# Side-chain changes in a minibinder for magnesium-dependent phosphatase-1

A site made largely of loops and rich in charged residues poses a chemical problem: its polar groups are already well served by water, and a binder that covers them has to make up for the water it displaces. The site considered here, on magnesium-dependent phosphatase-1 from core chlorophytes, mixes aspartates, glutamates and arginines with methionines and aromatic rings.

The target sequence, which may be one domain of the protein, is: MTAVPRLVAFDLDGTLWYMLDGGAPFRRDRSGAVYDKRNERIDLMGASGEVLRELATDPKWAQTEVAYVSRTEYPEWAIPCLKTFLVTEEGKHGTARSMYDISSYQEIYPGSKLTHFRAIHKESGIPYEDMVFYDNERWNITECAKLGITCVYTPRGLTREAWDKGLAEFSMARAGK

The starting design, a minibinder of 71 residues, is: MMTPEELVEAVAQAKAERRAGRSGESFEEAVAAIFEAAEELSPEERREARRLVRESSLPPGAISFLKLDPA

The two are predicted to dock like this:
Amino acid sequence: MTAVPRLVAFDLDGTLWYMLDGGAPFRRDRSGAVYDKRNERIDLMGASGEVLRELATDPKWAQTEVAYVSRTEYPEWAIPCLKTFLVTEEGKHGTARSMYDISSYQEIYPGSKLTHFRAIHKESGIPYEDMVFYDNERWNITECAKLGITCVYTPRGLTREAWDKGLAEFSMARAGK
Amino acid sequence: MMTPEELVEAVAQAKAERRAGRSGESFEEAVAAIFEAAEELSPEERREARRLVRESSLPPGAISFLKLDPA
């Protein structure tokens, strides 16, 4: 049986989305496209939308929490941007949820991501070995793996392949304990 | 391997291409290359890239987006 992590953490810039450099406020059009203050489009990368929807809606993930772990200098842009992207669709009678709404932790501020993960660990009580982390920067992967987190390098953002690889690596790490 | 000047130009070009409606494999490859190049810059090159962004028409947020901030 494939092990299910208790927490999945995502980097933002270059992992979940492109080109967030123009600032808040943001708007969403009818197609779901998001635009910044400069009317520049911000895109989700790879399979990010599909993965986040799965995490939010599939019973398999009922015990899995979502975190965003970013060292951006602009949390005042990142947080509203997370609230603008919808990851679940409004059903005929239901309410849509944003990237922000589906998450439990938002550690979004400059500095070493070891600080971010120590905060999440302290607040959640979730062991590092039950966490998976996706990031497009090798330094973050190398440093955070030292805590015992299953870290996954995503040079092309959160592709379906990267997502599956991370889950497989997590399962192997748990089995090899 | 991109110099700091080439990196900043690549970012400007990618944004221009996006505004013109380009997407797909070519655009995604360009974005991935930009992030990889930014990560490979030496400390001196990262400082130069930050300076070039500030002197360009790119928004200052590009420094953070490209992860060019000091460690």
């Amino acid at each position: 049986m494939t092990a299910v992590p208790r927490l999945v953490a995502f980097d933002l810039d270059g992992t979940l989305w492109y080109m967030l450099d123009g600032g808040a406020p943001f708007r969403r059009d009818r197609s779901g496209a998001v635009y910044d203050k400069r009317n520049e489009r911000i895109d989700l990368m790879g399979a990010s939308g599909e993965v986040l929807r799965e995490l939010a809606t599939d019973p398999k993930w009922a015990q899995t929490e979502v975190a965003y772990v970013s060292r951006t200098e602009y949390p005042e842009w990142a947080i509203p941007c997370l609230k603008t992207f919808l990851v679940t669709e409004e059903g005929k009678h239901g309410t849509a949820r944003s990237m922000y709404d589906i998450s439990s932790y938002q550690e979004i501020y400059p500095g070493s991501k070891l600080t971010h993960f120590r905060a999440i660990h302290k607040e959640s009580g979730i062991p590092y070995e039950d966490m998976v982390f996706y990031d497009n920067e090798r330094w973050n992967i190398t440093e955070c793996a030292k805590l015992g987190i299953t870290c996954v390098y995503t040079p092309r953002g959160l592709t379906r392949e990267a997502w599956d690889k991370g889950l497989a690596e997590f399962s192997m790490a748990r089995a090899g304990k | 391997m991109m110099t700091p000047e080439e990196l900043v130009e690549a970012v400007a070009q990618a944004k221009a291409e996006r505004r013109a409606g380009r997407s797909g494999e070519s655009f995604e490859e360009a974005v991935a290359a930009i992030f990889e190049a930014a990560e490979e810059l030496s400390p001196e090159e990262r400082r130069e890239a930050r300076r070039l962004v500030r002197e360009s028409s790119l928004p200052p947020g590009a420094i953070s987006f490209l992860k060019l901030d000091p460690a």

All structures and effects on binding reported here are computed, not measured. Each candidate is made from the incumbent, the best design so far, and compared with it.

## F65Y

Predicted binding to the target after F65Y is reduced. Phe65, in helix 4 of the binder, rests against target Met19, and tyrosine keeps that contact. The added hydroxyl gains no hydrogen bond to the target, while binder Phe35 loses its contact with target Asp13. An unpaired hydroxyl and disturbed packing nearby may both contribute. The starting design remains the incumbent.

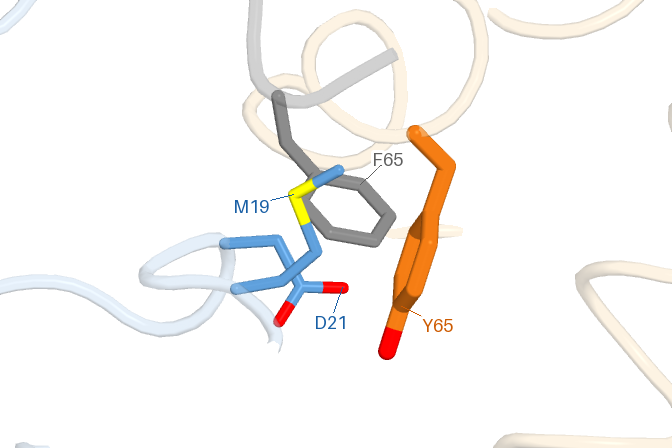
F65Y near target Met19 and Asp21, with the old binder laid onto the new pose, the old side chain in gray, the new one in orange and target residues in blue. Throughout, dashed lines are the polar contacts of just the one model drawn; some don't hold up in repeat predictions, and the text doesn't count them.

## F65R

If we introduce F65R, the prediction is looser binding. The ring that lies against target Met19 gives way to a long, positively charged side chain, and the binder can no longer be placed with confidence. Acidic target residues are close by, but their presence alone is apparently not enough to make arginine suit this position. The change is dropped.

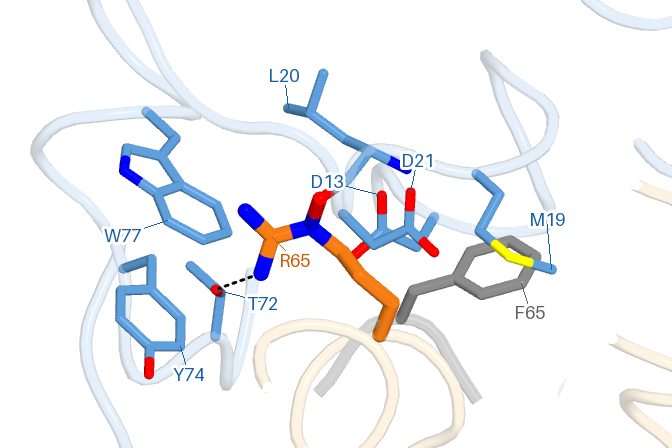
F65R among target residues including Asp13, Met19, Asp21 and Trp77.

## V31L

V31L brings a predicted impairment of binding. Val31, in binder helix 2, packs against the ring of target Tyr18. Leucine is also nonpolar, but it is longer and branches farther from the backbone, so it may fit that space less well. This candidate has no reliable pose in which to check the idea, and valine stays.

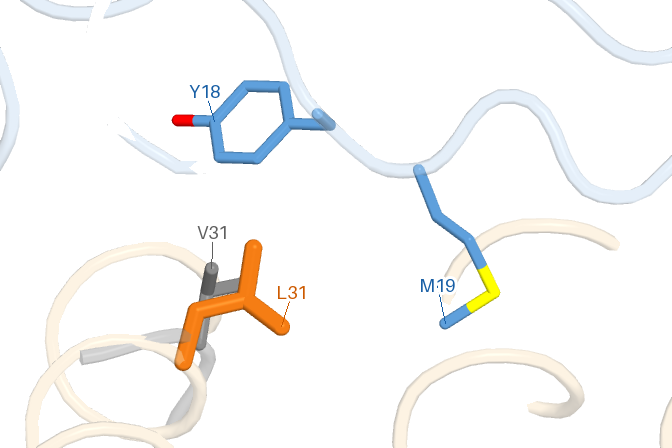
V31L beside target Tyr18 and Met19.

## K15F

The K15F variant is expected to bind the target worse. Lys15, in binder helix 1, both packs against target Met19 and forms a salt bridge with target Asp21. Phenylalanine keeps the packing but has no charge to offer.

The pose also shifts. Binder Pro59, Pro60 and Phe65 gain contacts with target Met19, Tyr74 and Tyr18, respectively, while binder Phe35, Pro59 and Ser64 lose their packing against target Asp13, Arg38 and Tyr74. The missing salt bridge is a plausible cause, though its effect cannot be separated from this rearrangement. Lys15 is retained.

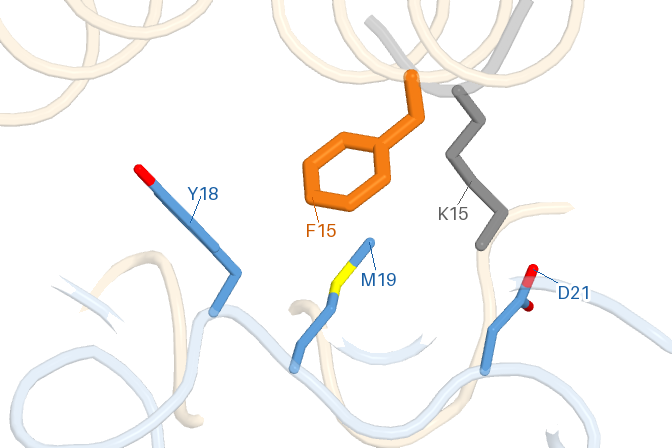
K15F with target Tyr18, Met19 and Asp21.

## S64E

Modelled binding after S64E is weaker. Ser64, in binder helix 4, hydrogen-bonds to target Thr72 and the backbone of Glu73, and lies against Tyr74. With glutamate, the binder's placement becomes uncertain. A longer side chain probably cannot reproduce these close-range bonds, and it would bring a negative charge toward target Glu73. The incumbent is unchanged.

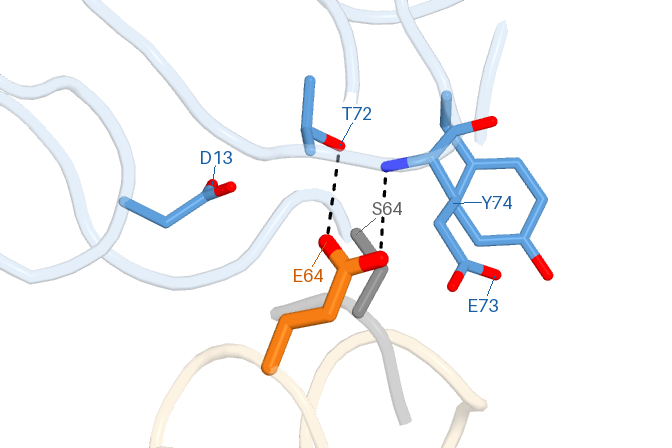
S64E with target Asp13, Thr72, Glu73 and Tyr74.

## A62R

If we introduce A62R, we see much looser binding in the prediction. Ala62, in binder helix 4, only grazes target Asp21. Arginine could in principle pair with that carboxylate, but no dependable complex emerges. Its long reach may be hard to accommodate, or its charge may conflict with target Arg38 nearby. The candidate is set aside.

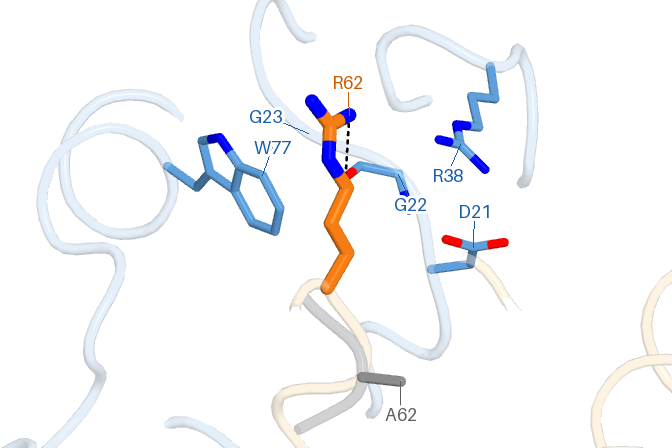
A62R near target Asp21, Gly22, Gly23, Arg38 and Trp77.

## K15Y

For K15Y, the computed effect on binding is an impairment. Tyrosine replaces the binder lysine that touches target Met19 and pairs with Asp21, and the resulting pose is too uncertain to read. A phenolic hydroxyl can donate a hydrogen bond to a carboxylate but supplies no positive charge. As with phenylalanine, the outcome suggests that the salt bridge matters, and lysine stays.

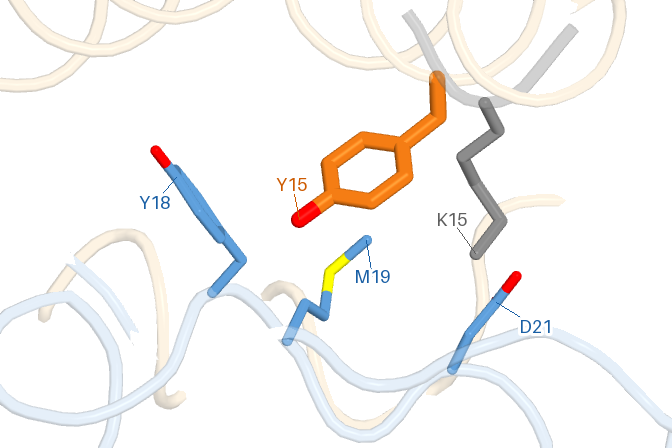
K15Y alongside target Tyr18, Met19 and Asp21.

## E39I

The E39I variant is predicted to bind the target less well. Glu39, in binder helix 2, packs against target Glu137 and Arg138, and engages Arg138 through both a salt bridge and a hydrogen bond to its backbone. An isoleucine side chain can make neither polar interaction, which probably accounts for the loss, although the candidate gives no trustworthy pose. Glu39 is kept.

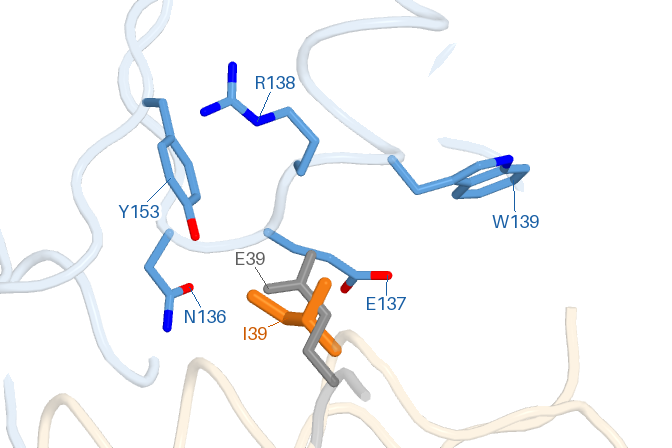
E39I facing target residues including Asn136, Glu137, Arg138 and Trp139.

## F65K

Binding to the target after F65K is computed to be reduced. The binder gives up the ring that contacts target Met19, and no well-defined arrangement takes its place. Together with the arginine result, this suggests that a long, flexible cation suits binder position 65 poorly despite the acidic surroundings. The starting design is still the incumbent.

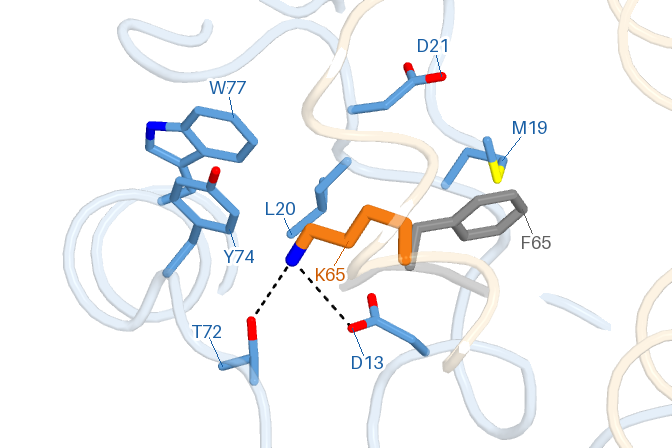
F65K among target residues including Asp13, Met19, Leu20 and Asp21.

## K15I

If we introduce K15I, the expected result is far looser binding. Isoleucine cannot form the salt bridge that binder Lys15 makes with target Asp21, and whether it still reaches Met19 is unclear because the pose is unreliable. Branching next to the backbone also tends to be less favorable in a helix, which might explain why it fares worse than the aromatic replacements. The change is discarded.

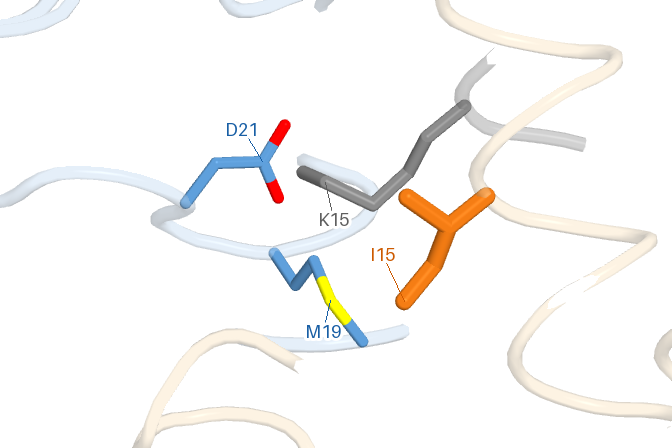
K15I next to target Met19 and Asp21.

## E29R

E29R brings a predicted improvement in binding. Glu29, in binder helix 2, makes only marginal contact with target Arg156, whereas Arg29 packs against it. This puts like charges close together, so simple charge matching does not explain the gain. Arginines can lie against one another through their flat guanidinium groups and aliphatic stems, and the added contact may outweigh the repulsion. E29R is carried forward in the new incumbent.

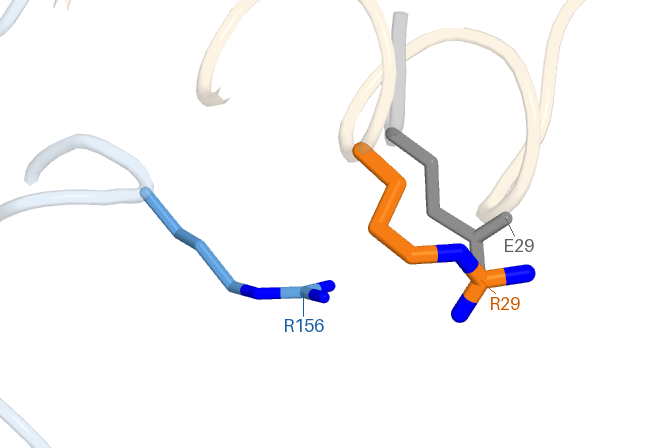
E29R beside target Arg156.

## F65T

The F65T variant is modelled to bind the target far better. In the incumbent, binder Phe65 contacts target Tyr18, Met19 and Asp21. Threonine instead packs against target Asp13 and hydrogen-bonds to the backbone of Leu20. Elsewhere, binder Arg18 gains packing against target Arg41, and binder Phe35 against target Tyr18.

A short hydroxyl-bearing side chain may satisfy the loop backbone while letting neighboring residues settle against the target. Tyrosine, arginine and lysine carry their polar groups much farther out, which could be why they bring no such benefit. The incumbent becomes E29R+F65T.

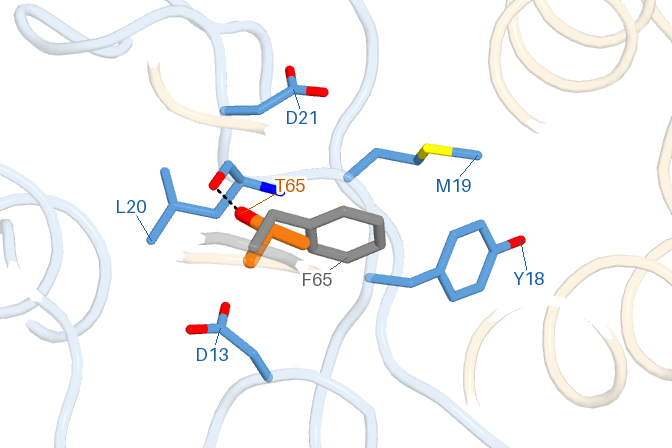
F65T with target Asp13, Tyr18, Met19, Leu20 and Asp21.

## F35M

Predicted binding after F35M is sharply reduced. Phe35, in binder helix 2, spans target Asp13, Gly14 and Tyr18, while methionine reaches only Tyr18. A broad, rigid ring probably covers the backbone around a glycine better than a narrow, flexible chain does.

Gains elsewhere do not compensate: binder Arg18 trades a like-charge approach to target Arg41 for a hydrogen bond to its backbone, and binder Phe27 meets target Met19. Phe35 is retained.

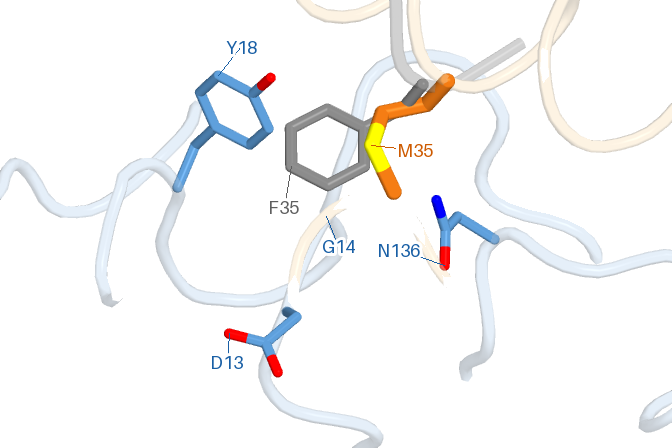
F35M near target Asp13, Gly14, Tyr18 and Asn136.

## A62L

If we introduce A62L, the prediction is tighter binding. Where binder Ala62 scarcely reaches target Asp21, leucine packs against it, and binder Phe35 adds a contact with target Met19. A moderately sized, uncharged side chain appears to fill available space. The contrast with arginine may reflect shape or charge, although that change is tested on the starting design. The incumbent is now E29R+A62L+F65T.

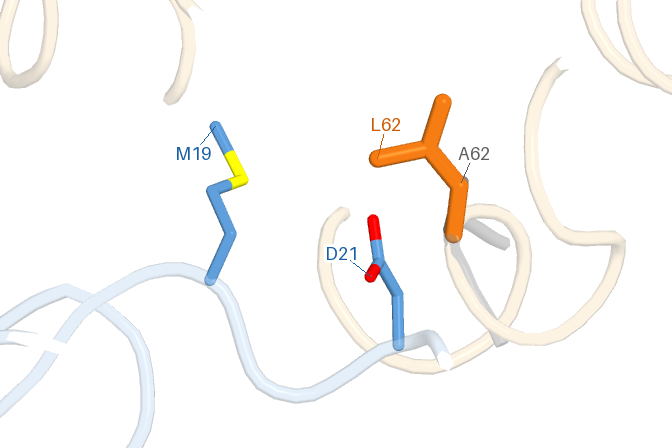
A62L with target Met19 and Asp21.

## T65F

T65F, which restores the original residue, brings a large predicted impairment of binding. Phenylalanine at binder position 65 touches target Asp13, Tyr18, Met19 and Leu20, but threonine's hydrogen bond to the Leu20 backbone is gone. Binder Val31 and Phe35 lose their packing against target Tyr18, as does binder Arg18 against target Arg41.

A new salt bridge from binder Lys67 to target Glu137, and packing of binder Asp69 against target Glu73, do not offset this. The ring seems to win its contacts at its neighbors' expense, and Thr65 stays.

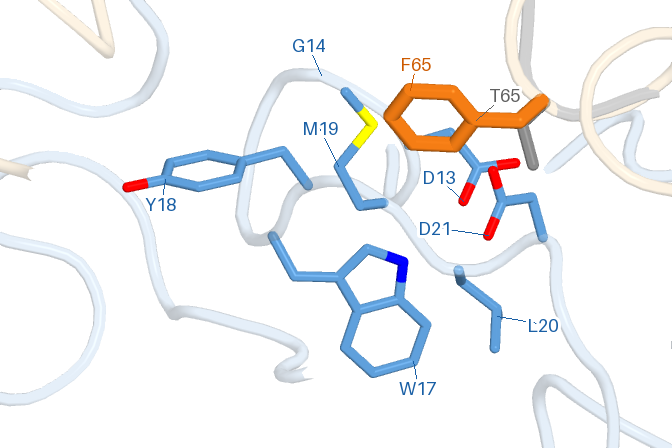
T65F among target residues including Asp13, Tyr18, Met19 and Leu20.

## G61K

The G61K variant is expected to bind the target far worse. Gly61, in binder helix 4, lightly brushes target Leu20, Asp21, Tyr74 and Trp77. With lysine, no convincing placement of the binder is found. Faint contacts around a glycine may indicate an enclosed spot with little room for a side chain, so crowding is a reasonable inference. Glycine is kept.

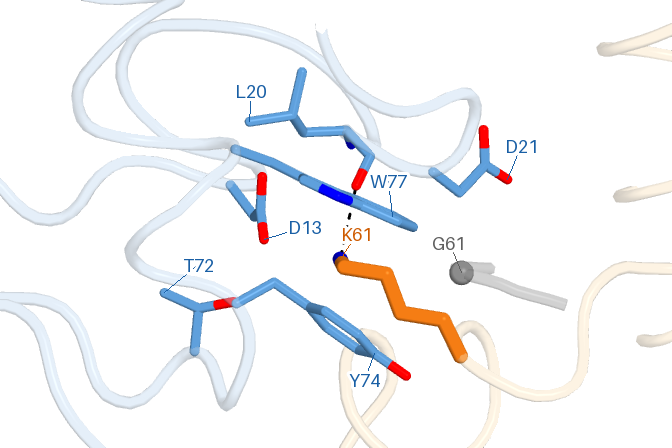
G61K near target residues including Leu20, Asp21, Tyr74 and Trp77.

## E29R+A62L+F65T

The best design overall is E29R+A62L+F65T. It is predicted to bind far better than the starting design, and its interface is modelled with confidence.

Its sequence is: MMTPEELVEAVAQAKAERRAGRSGESFERAVAAIFEAAEELSPEERREARRLVRESSLPPGLISTLKLDPA

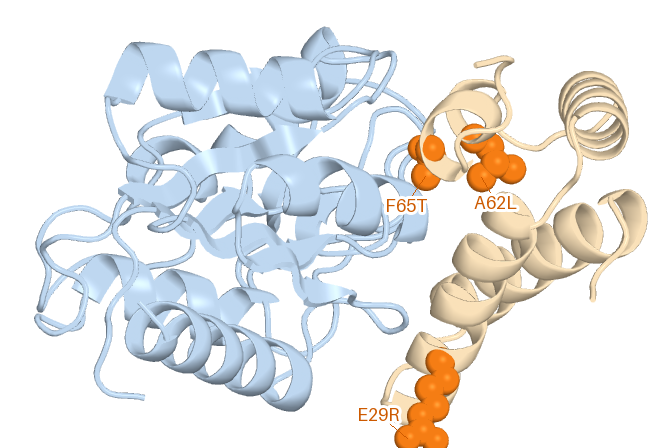
The whole final complex, with the target in pale blue, the binder in pale orange and the side chains changed by E29R+A62L+F65T as orange spheres.

The predictions favor a binder that fits closely around the target loop residues from Asp13 to Asp21. On the binder, that means an aromatic ring at position 35, a compact valine at 31, leucine at 62 and, at 65, a short threonine that hydrogen-bonds to the target backbone. Around these, they favor binder Lys15 paired with target Asp21, Ser64 bonded to target Thr72 and Glu73, and Glu39 bonded to the backbone of target Arg138. Arginine is preferred to glutamate at binder position 29, although in the final model it only lies near target Arg156, leaving the reason uncertain. Binder Arg18, Arg19, Glu25 and Lys67 add modelled salt bridges that no candidate tests.

The predictions disfavor long cations at binder positions 61, 62 and 65, an aromatic ring at 65, leucine at 31, methionine at 35 and glutamate at 64. They also disfavor exchanging the charged side chains at 15 and 39 for hydrophobic ones.